Student: The target is the polymerase beta nucleotidyltransferase domain-containing protein from Candidatus Hakubella thermalkaliphila.

Target sequence: MKVFQENITYWRKRAQDKKRRLSLRKQEGCKAAQQCAGILATHYGARKVYLIGSLTGSRSVHERSDIDLVVEGLRPEEYFSALSALWRVLPKGMELDLIPWEDAYPQTKQRAYREGEVLYERPLPHS

Starting nanobody: QVQLQESGGGLVQPGGSLRLSCAASGSISSLRAYGWYRQAPGKQRELVAAIHHRVGPLYADSVKGRFTISRDNAKNTVYLQMNSLKPEDTAVYYCTAEDQRLREIYWGQGTQVTVSS

This is the structural model for those sequences.
Amino acid sequence: MKVFQENITYWRKRAQDKKRRLSLRKQEGCKAAQQCAGILATHYGARKVYLIGSLTGSRSVHERSDIDLVVEGLRPEEYFSALSALWRVLPKGMELDLIPWEDAYPQTKQRAYREGEVLYERPLPHS
Amino acid sequence: QVQLQESGGGLVQPGGSLRLSCAASGSISSLRAYGWYRQAPGKQRELVAAIHHRVGPLYADSVKGRFTISRDNAKNTVYLQMNSLKPEDTAVYYCTAEDQRLREIYWGQGTQVTVSS
Repeated sequence: MKVFQENITYWRKRAQDKKRRLSLRKQEGCKAAQQCAGILATHYGARKVYLIGSLTGSRSVHERSDIDLVVEGLRPEEYFSALSALWRVLPKGMELDLIPWEDAYPQTKQRAYREGEVLYERPLPHS
Repeated sequence: QVQLQESGGGLVQPGGSLRLSCAASGSISSLRAYGWYRQAPGKQRELVAAIHHRVGPLYADSVKGRFTISRDNAKNTVYLQMNSLKPEDTAVYYCTAEDQRLREIYWGQGTQVTVSS
């Protein structure tokens, strides 16, 4: 009885500690994602930025990055420049995939619409 | 360190084709993206094409439908198939690779492509 109860308590505590670490990592990732959206909007002319993937609870088995951004309106010639700029604001050990909306697979577009969090969207003009 | 070696450049007539190759060697396990840039005399470097493991190929508008970027992971080699070449495509073409772990961009030495009659 006592050994059985101690084993249950041990595994329950391990699960709680893991949950806390994942929550702190998620907060750190979401903050970095918001900073990235700001850079894309301000310096790269992005019209809209979605966050998808593990930070939203929507994870593909093929995803290996911590931050997955789908960006609408990034000029192709600026892709690597933008990626390098985003790297500079990432916490150490955190990885990012930058996915241009215009070249995204249909499934990725659907994930962005249905499950993505909009981090930035340019206001429509009033004319 | 990462070394990028381009090959396949040369002189070609308008409407012709060339295939550029870029072989990557060294500490390549953390490379996430490859690209081709070009620079014509008196102009700034511009992206031509890029390939990333999570994203379909990206192309500059001026080359869409004519150029195709591809990757052979077994050979650690990236290709640029250039069809329907125009005099405006004349430039030095550079292979690039981005290392997310070191947060560095590596450049090849460049290969000349000249499209002239």

Tutor: The structures and binding effects here are plausible, but all are computed rather than measured.

Student: Numbering sequentially along each chain, what do the nanobody mutations Arg32→Lys, Arg54→Met and Gly56→His do?

Tutor: Arg32 in CDR1 forms salt bridges with target Glu95 and Asp97, and Arg54 in CDR2 with target Asp68 and Asp97. Gly56, also in CDR2, grazes target Asp103 and Tyr105. The design comes out level in the prediction, so the starting nanobody remains the parent, the best design so far.

Lys32 keeps its salt bridges, while Met54 trades them for packing against target Ile99. His56 rests against target Asp103 and Tyr105 and makes a backbone-to-backbone hydrogen bond with Asp103. Gains and losses may cancel.

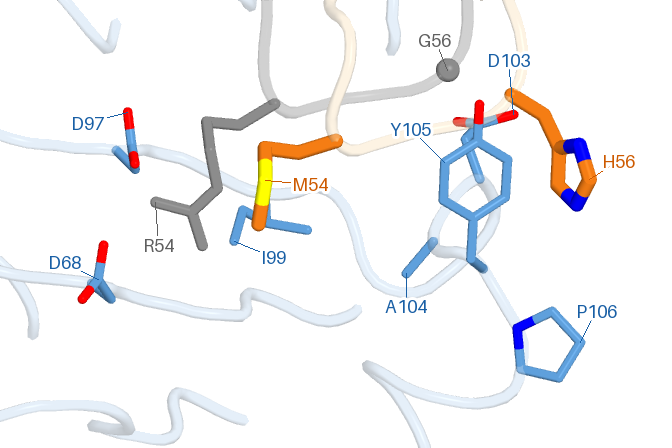
Arg54→Met and Gly56→His near target Asp68, Asp97, Ile99, Asp103 and Tyr105, with old side chains gray, new ones orange and target residues blue. Throughout, dashed lines are the polar contacts of just the one model drawn; the text follows the consensus of the predictions, so the two can differ.

Student: What about Arg32→His, Leu58→Val and Gln100→Lys?

Tutor: Arg32 has those salt bridges, and Leu58 in CDR2 lies against target Tyr79, Pro100 and Asp103. Gln100 in CDR3 contacts target Trp87 and Glu95 and hydrogen-bonds to the backbone of Leu96. The prediction is roughly a tie, and the parent stays.

His32 loses the salt bridges, but Lys100 forms one with target Asp97, perhaps compensating on that acidic strand. Val58 touches target Pro76 and Asp103.

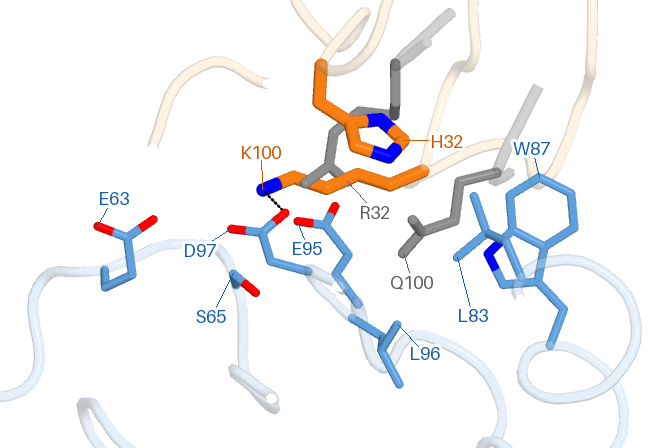
Gln100→Lys and Arg32→His with target Trp87, Glu95, Leu96 and Asp97.

Student: And Gly35→Asp?

Tutor: Gly35 in CDR1 only just reaches target Phe80. This design comes out far behind in the prediction, with no reliable binding arrangement to inspect. A likely reason is that aspartate forces bulk and charge against a hydrophobic ring, where glycine leaves room.

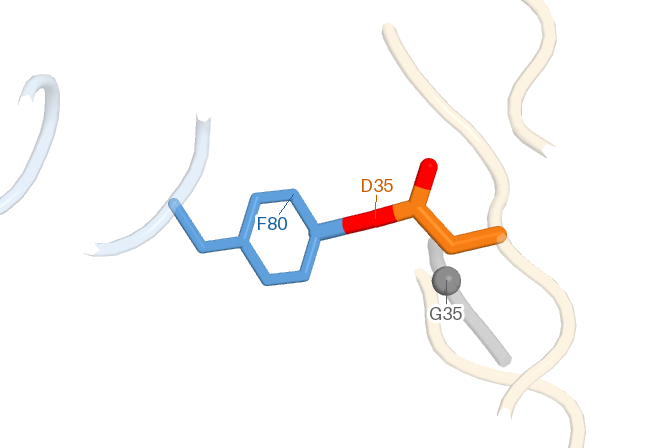
Gly35→Asp beside target Phe80.

Student: How do Arg54→Asp, Gln100→Lys and Glu104→Trp fare?

Tutor: Arg54 pairs with target Asp68 and Asp97, Gln100 meets target Trp87, Glu95 and Leu96, and Glu104 in CDR3 brushes target Trp87. The combination falls behind the parent in the prediction.

Its placement is too uncertain to assign contacts. Asp54 could be repelled by the target's aspartates, but the other mutations may share the blame.

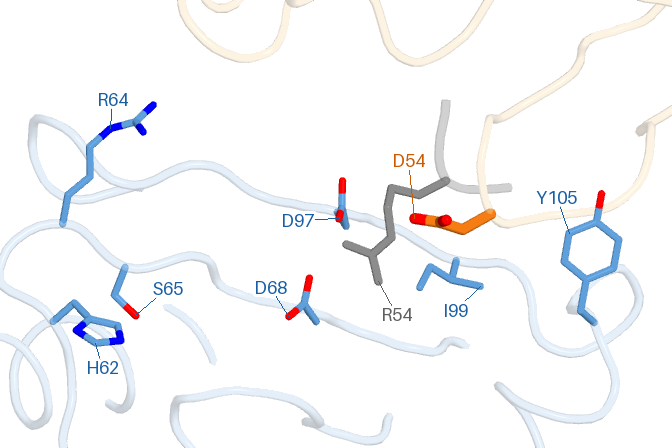
Arg54→Asp with target Arg64, Asp68, Asp97 and Ile99.

Student: What happens with Ala50→Lys, Arg54→Thr and Arg103→Val?

Tutor: Ala50 in CDR2 sits against target Phe80, and Arg54 has its aspartate partners. Arg103 in CDR3 lies on target Trp87 and hydrogen-bonds to the backbone of Trp87, Leu90 and Pro91. In the prediction, this design comes out far behind.

No dependable complex emerges. A charge beside Phe80, lost salt bridges and lost hydrogen bonds could each hurt, and this design cannot separate them.

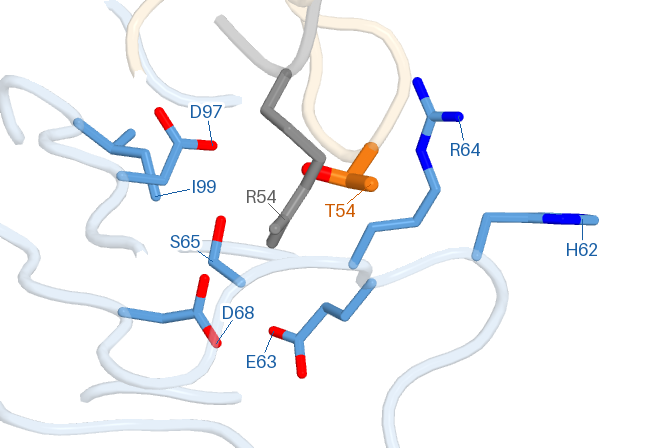
Arg54→Thr with target Ser65, Asp68, Asp97 and Ile99.

Student: What does Tyr59→Lys do?

Tutor: Tyr59 in CDR2 has only a glancing contact with target Pro76. The design comes out about even in the prediction and is not kept.

Lys59 is just as peripheral, which may explain the tolerance. Elsewhere, binder His53 gains a hydrogen bond to target Asp97, and binder Gln100 switches its hydrogen bond from target Leu96 to Trp87.

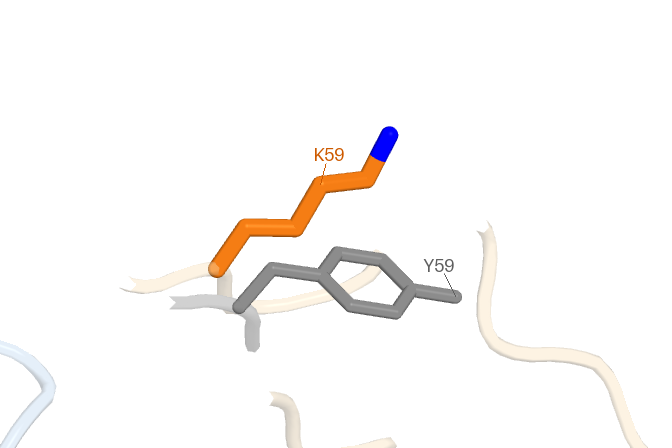
Tyr59→Lys, with no target residue near enough to be drawn.

Student: And Gly56→Lys?

Tutor: Gly56 skims target Asp103 and Tyr105. The prediction puts the design neither ahead nor behind, so the parent is unchanged.

Like histidine earlier, Lys56 rests on both residues and forms the backbone hydrogen bond with Asp103, while binder His52 loses its packing against target Asp97. Those new contacts are apparently not enough for a net gain.

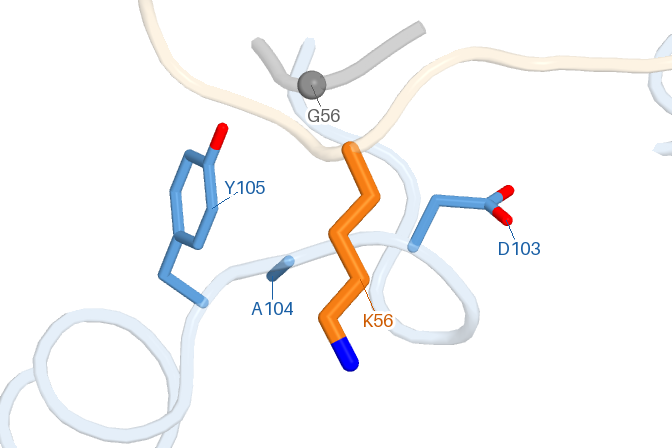
Gly56→Lys beside target Asp103, Ala104 and Tyr105.

Student: What about Arg103→Val by itself?

Tutor: Arg103 covers target Trp87 and bonds to the backbone where that helix gives way to a loop. Alone, the mutation comes out far behind in the prediction.

There is no trustworthy model of its contacts, but valine's short side chain cannot donate hydrogen bonds, so it probably removes an anchor. This mutation could suffice to explain the earlier setback that included it.

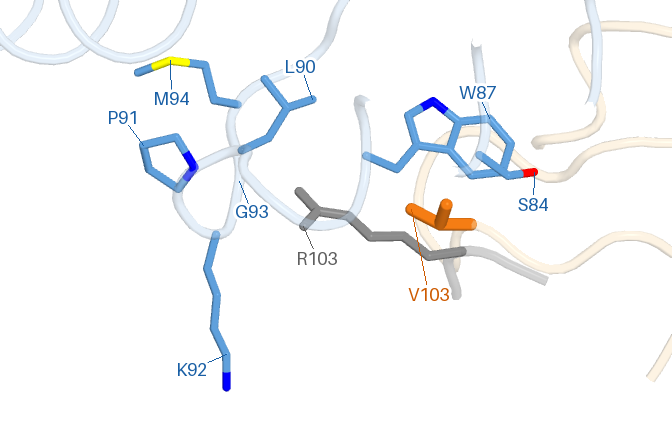
Arg103→Val laid onto the parent's pose, with target Trp87, Leu90, Pro91 and Met94.

Student: How about Ala50→Ile, Gly56→Thr and Leu58→Ser?

Tutor: Ala50 touches target Phe80, Gly56 grazes target Asp103 and Tyr105, and Leu58 contacts target Tyr79, Pro100 and Asp103. This design comes out ahead in the prediction and becomes the parent, carrying all three mutations forward.

Ile50 reaches target Tyr79 as well as Phe80. Thr56 lies against target Tyr105 and bonds to the backbone of Asp103 through both its own backbone and its hydroxyl. Ser58 also hydrogen-bonds to Asp103. Fuller hydrophobic packing and added polar contacts may both help, though no single mutation can take the credit here.

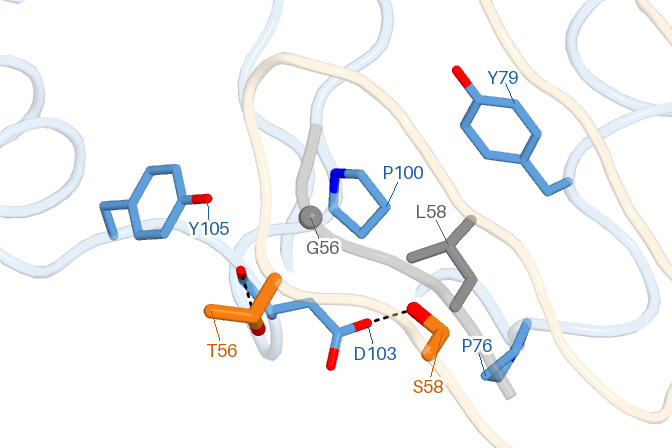
Leu58→Ser and Gly56→Thr with target Tyr79, Pro100, Asp103 and Tyr105.

Student: What does His52→Asn do on that parent?

Tutor: There, His52 in CDR2 hydrogen-bonds to target Asp97. Asparagine comes out ahead in the prediction, making this design the new parent.

Asn52 bonds to target Tyr79 instead, and binder Val55 gains a backbone hydrogen bond to target Tyr105. The smaller polar side chain may let CDR2 settle more snugly.

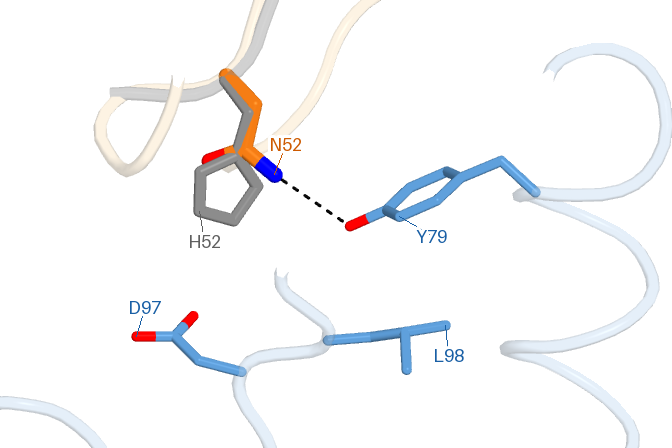
His52→Asn with target Tyr79, Asp97 and Leu98.

Student: And Thr56→Gly, restoring the original residue?

Tutor: Thr56 bonds to the backbone of target Asp103 and leans on Tyr105. The reversal comes out far behind in the prediction, so threonine stays.

Gly56 keeps the backbone-to-backbone bond but loses the hydroxyl's bond and the packing, and binder Thr96 loses contact with target Phe80. This isolates threonine's value in this parent. Since histidine and lysine brought no net gain earlier, a short, branched side chain with a well-placed hydroxyl may matter more than bulk.

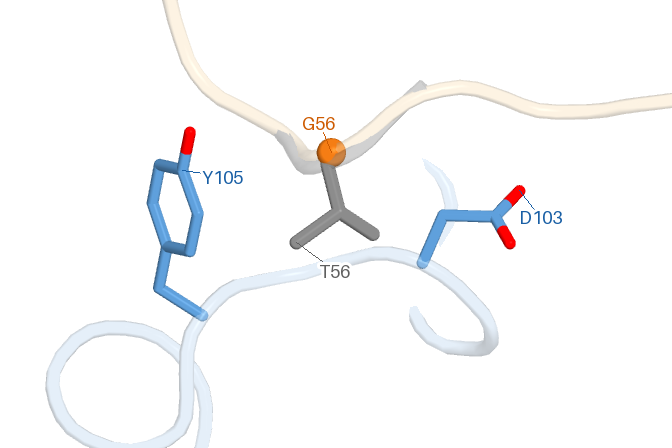
Thr56→Gly beside target Asp103 and Tyr105.

Student: What comes of Pro57→Leu, Glu98→Ile and Arg101→Gly?

Tutor: Pro57 in CDR2 lightly touches target Asp103. In CDR3, Glu98 lies across target Phe80, Leu83 and Trp87, while Arg101 just reaches target Glu95. The prediction leaves this design far behind the parent.

Leu57 and Ile98 keep the same neighbours, and Gly101 has no consistent contact. However, the nanobody shifts, losing Arg32's salt bridge to target Asp97, along with Val55's packing and Thr56's backbone-to-backbone bond at target Asp103. Removing proline and adding glycine may loosen the loops, though Ile98 could also contribute.

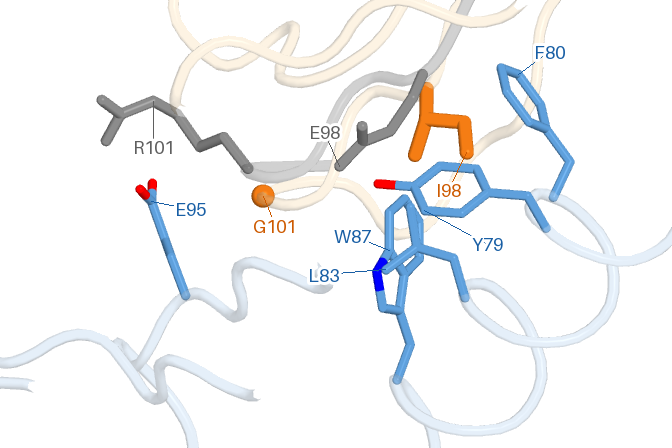
Glu98→Ile and Arg101→Gly with target Phe80, Leu83, Trp87 and Glu95.

Student: What about Arg103→Asp?

Tutor: In this parent, Arg103 bonds to the backbone of target Trp87, Leu90, Pro91 and Met94, and rests against Trp87 and Leu90. Aspartate comes out far behind in the prediction.

The complex is too uncertain to describe. Backbone carbonyl oxygens need hydrogen-bond donors, so a short, negatively charged acceptor is probably a poor match.

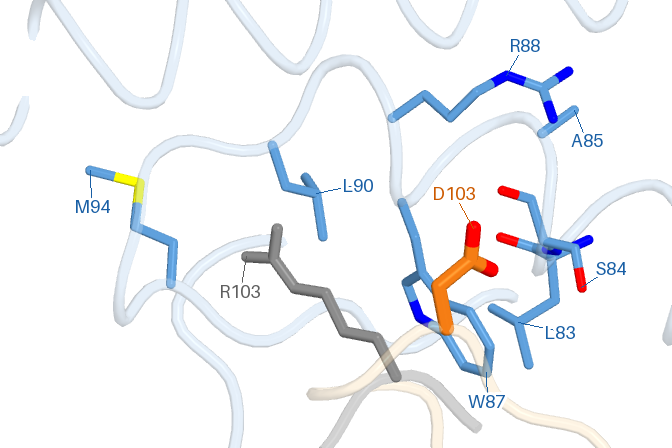
Arg103→Asp laid onto the parent's pose, with target Trp87, Leu90 and Met94.

Student: And Arg103→Lys?

Tutor: Arg103 starts with the same backbone bonds and packing. Lysine comes out behind in the prediction, though less severely than aspartate.

Lys103 still lies against target Trp87 and Leu90 but bonds only to the backbone of Met94. Length and positive charge seem to do part of the job, while arginine's broad guanidinium group can span the surrounding carbonyls.

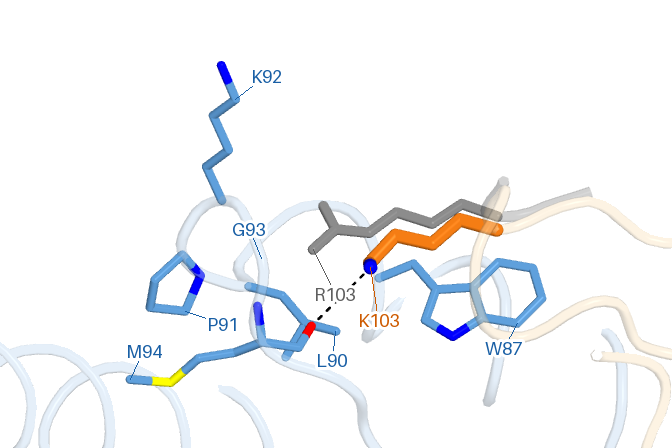
Arg103→Lys with target Trp87, Leu90, Pro91 and Met94.

Student: How does Glu104→Tyr fare?

Tutor: Glu104 makes only marginal contact with target Trp87. The design lands behind the parent in the prediction.

Tyr104 remains marginal, and binder Thr96 and Glu98 lose their packing against target Phe80. The local contacts do not explain the result, although an indirect change in CDR3 might.

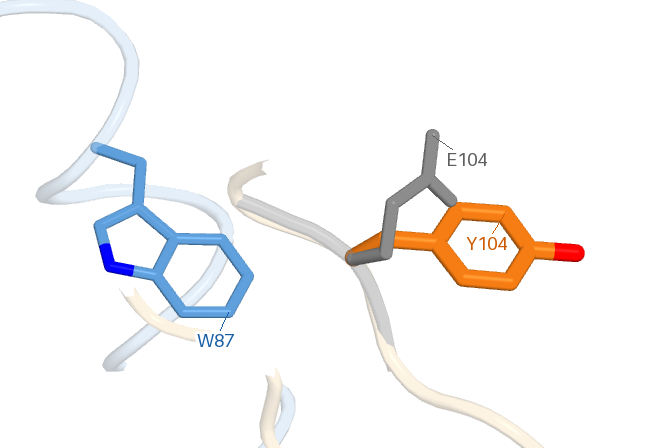
Glu104→Tyr beside target Trp87.

Student: What does Ser58→Ile do?

Tutor: Ser58 hydrogen-bonds to target Asp103. In the prediction, isoleucine comes out ahead, and it is kept.

Ile58 gives up that bond and fits against target Pro76 and Asp103. Elsewhere, binder Arg54 is no longer close to the like-charged target Arg111, and binder Val55 loses contact with target Ala104. The packing may outweigh a hydrogen bond that water could also supply. Valine reached the same partners without a gain, but among different mutations.

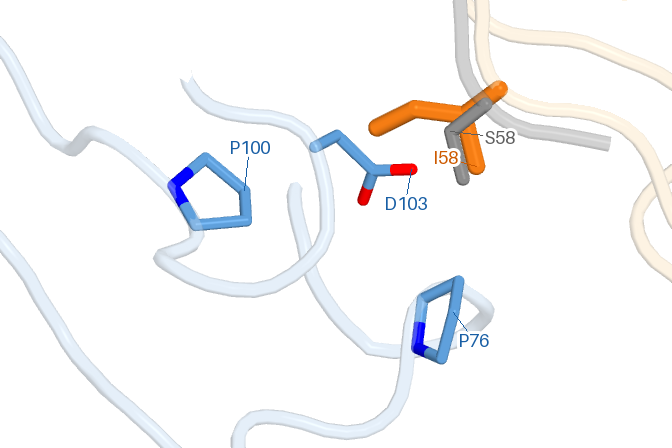
Ser58→Ile with target Pro76, Pro100 and Asp103.

Student: Which design is best overall?

Tutor: The one carrying Ala50→Ile, His52→Asn, Gly56→Thr and Leu58→Ile, which comes out far ahead of the starting nanobody in the prediction, with a confidently modelled interface.

Its sequence is: QVQLQESGGGLVQPGGSLRLSCAASGSISSLRAYGWYRQAPGKQRELVAIINHRVTPIYADSVKGRFTISRDNAKNTVYLQMNSLKPEDTAVYYCTAEDQRLREIYWGQGTQVTVSS

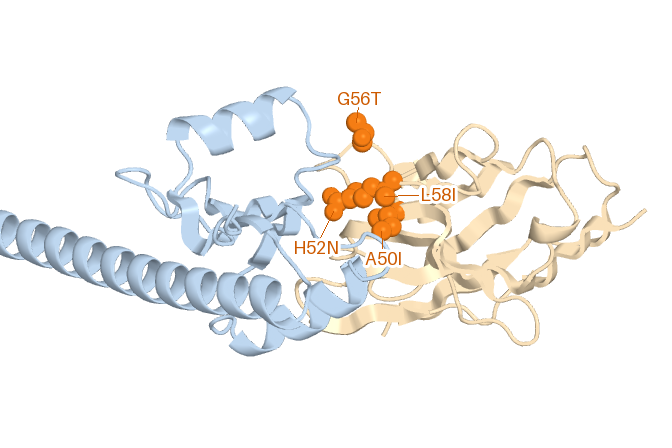
The whole final complex, with the target pale blue, the binder pale orange and side chains that differ from the start as orange spheres.

Student: So what does this target want from a binder?

Tutor: The predictions favor covering the target's helical Tyr79, Phe80 and Trp87. The binder does this with hydrophobic Ile50, supported by Ala33, Tyr37, Thr96, Glu98, Gln100 and Ile105, while the small polar Asn52 bonds to target Tyr79.

They also favor side chains that donate hydrogen bonds to the target's backbone. Binder Arg103 and Thr56 have the clearest support, since replacing either alone weakens predicted binding. At binder position 58, a branched hydrophobic residue is preferred over serine. Positive Arg32 and Arg54 complement target Asp68, Glu95 and Asp97, although each can be replaced without net loss alongside other mutations.

The predictions argue against aspartate at binder position 35, beside target Phe80, and tyrosine at binder position 104. Less certainly, because the mutations came in groups, they disfavor lysine at binder position 50, an acid at 54, and changes that may loosen CDR2 or CDR3.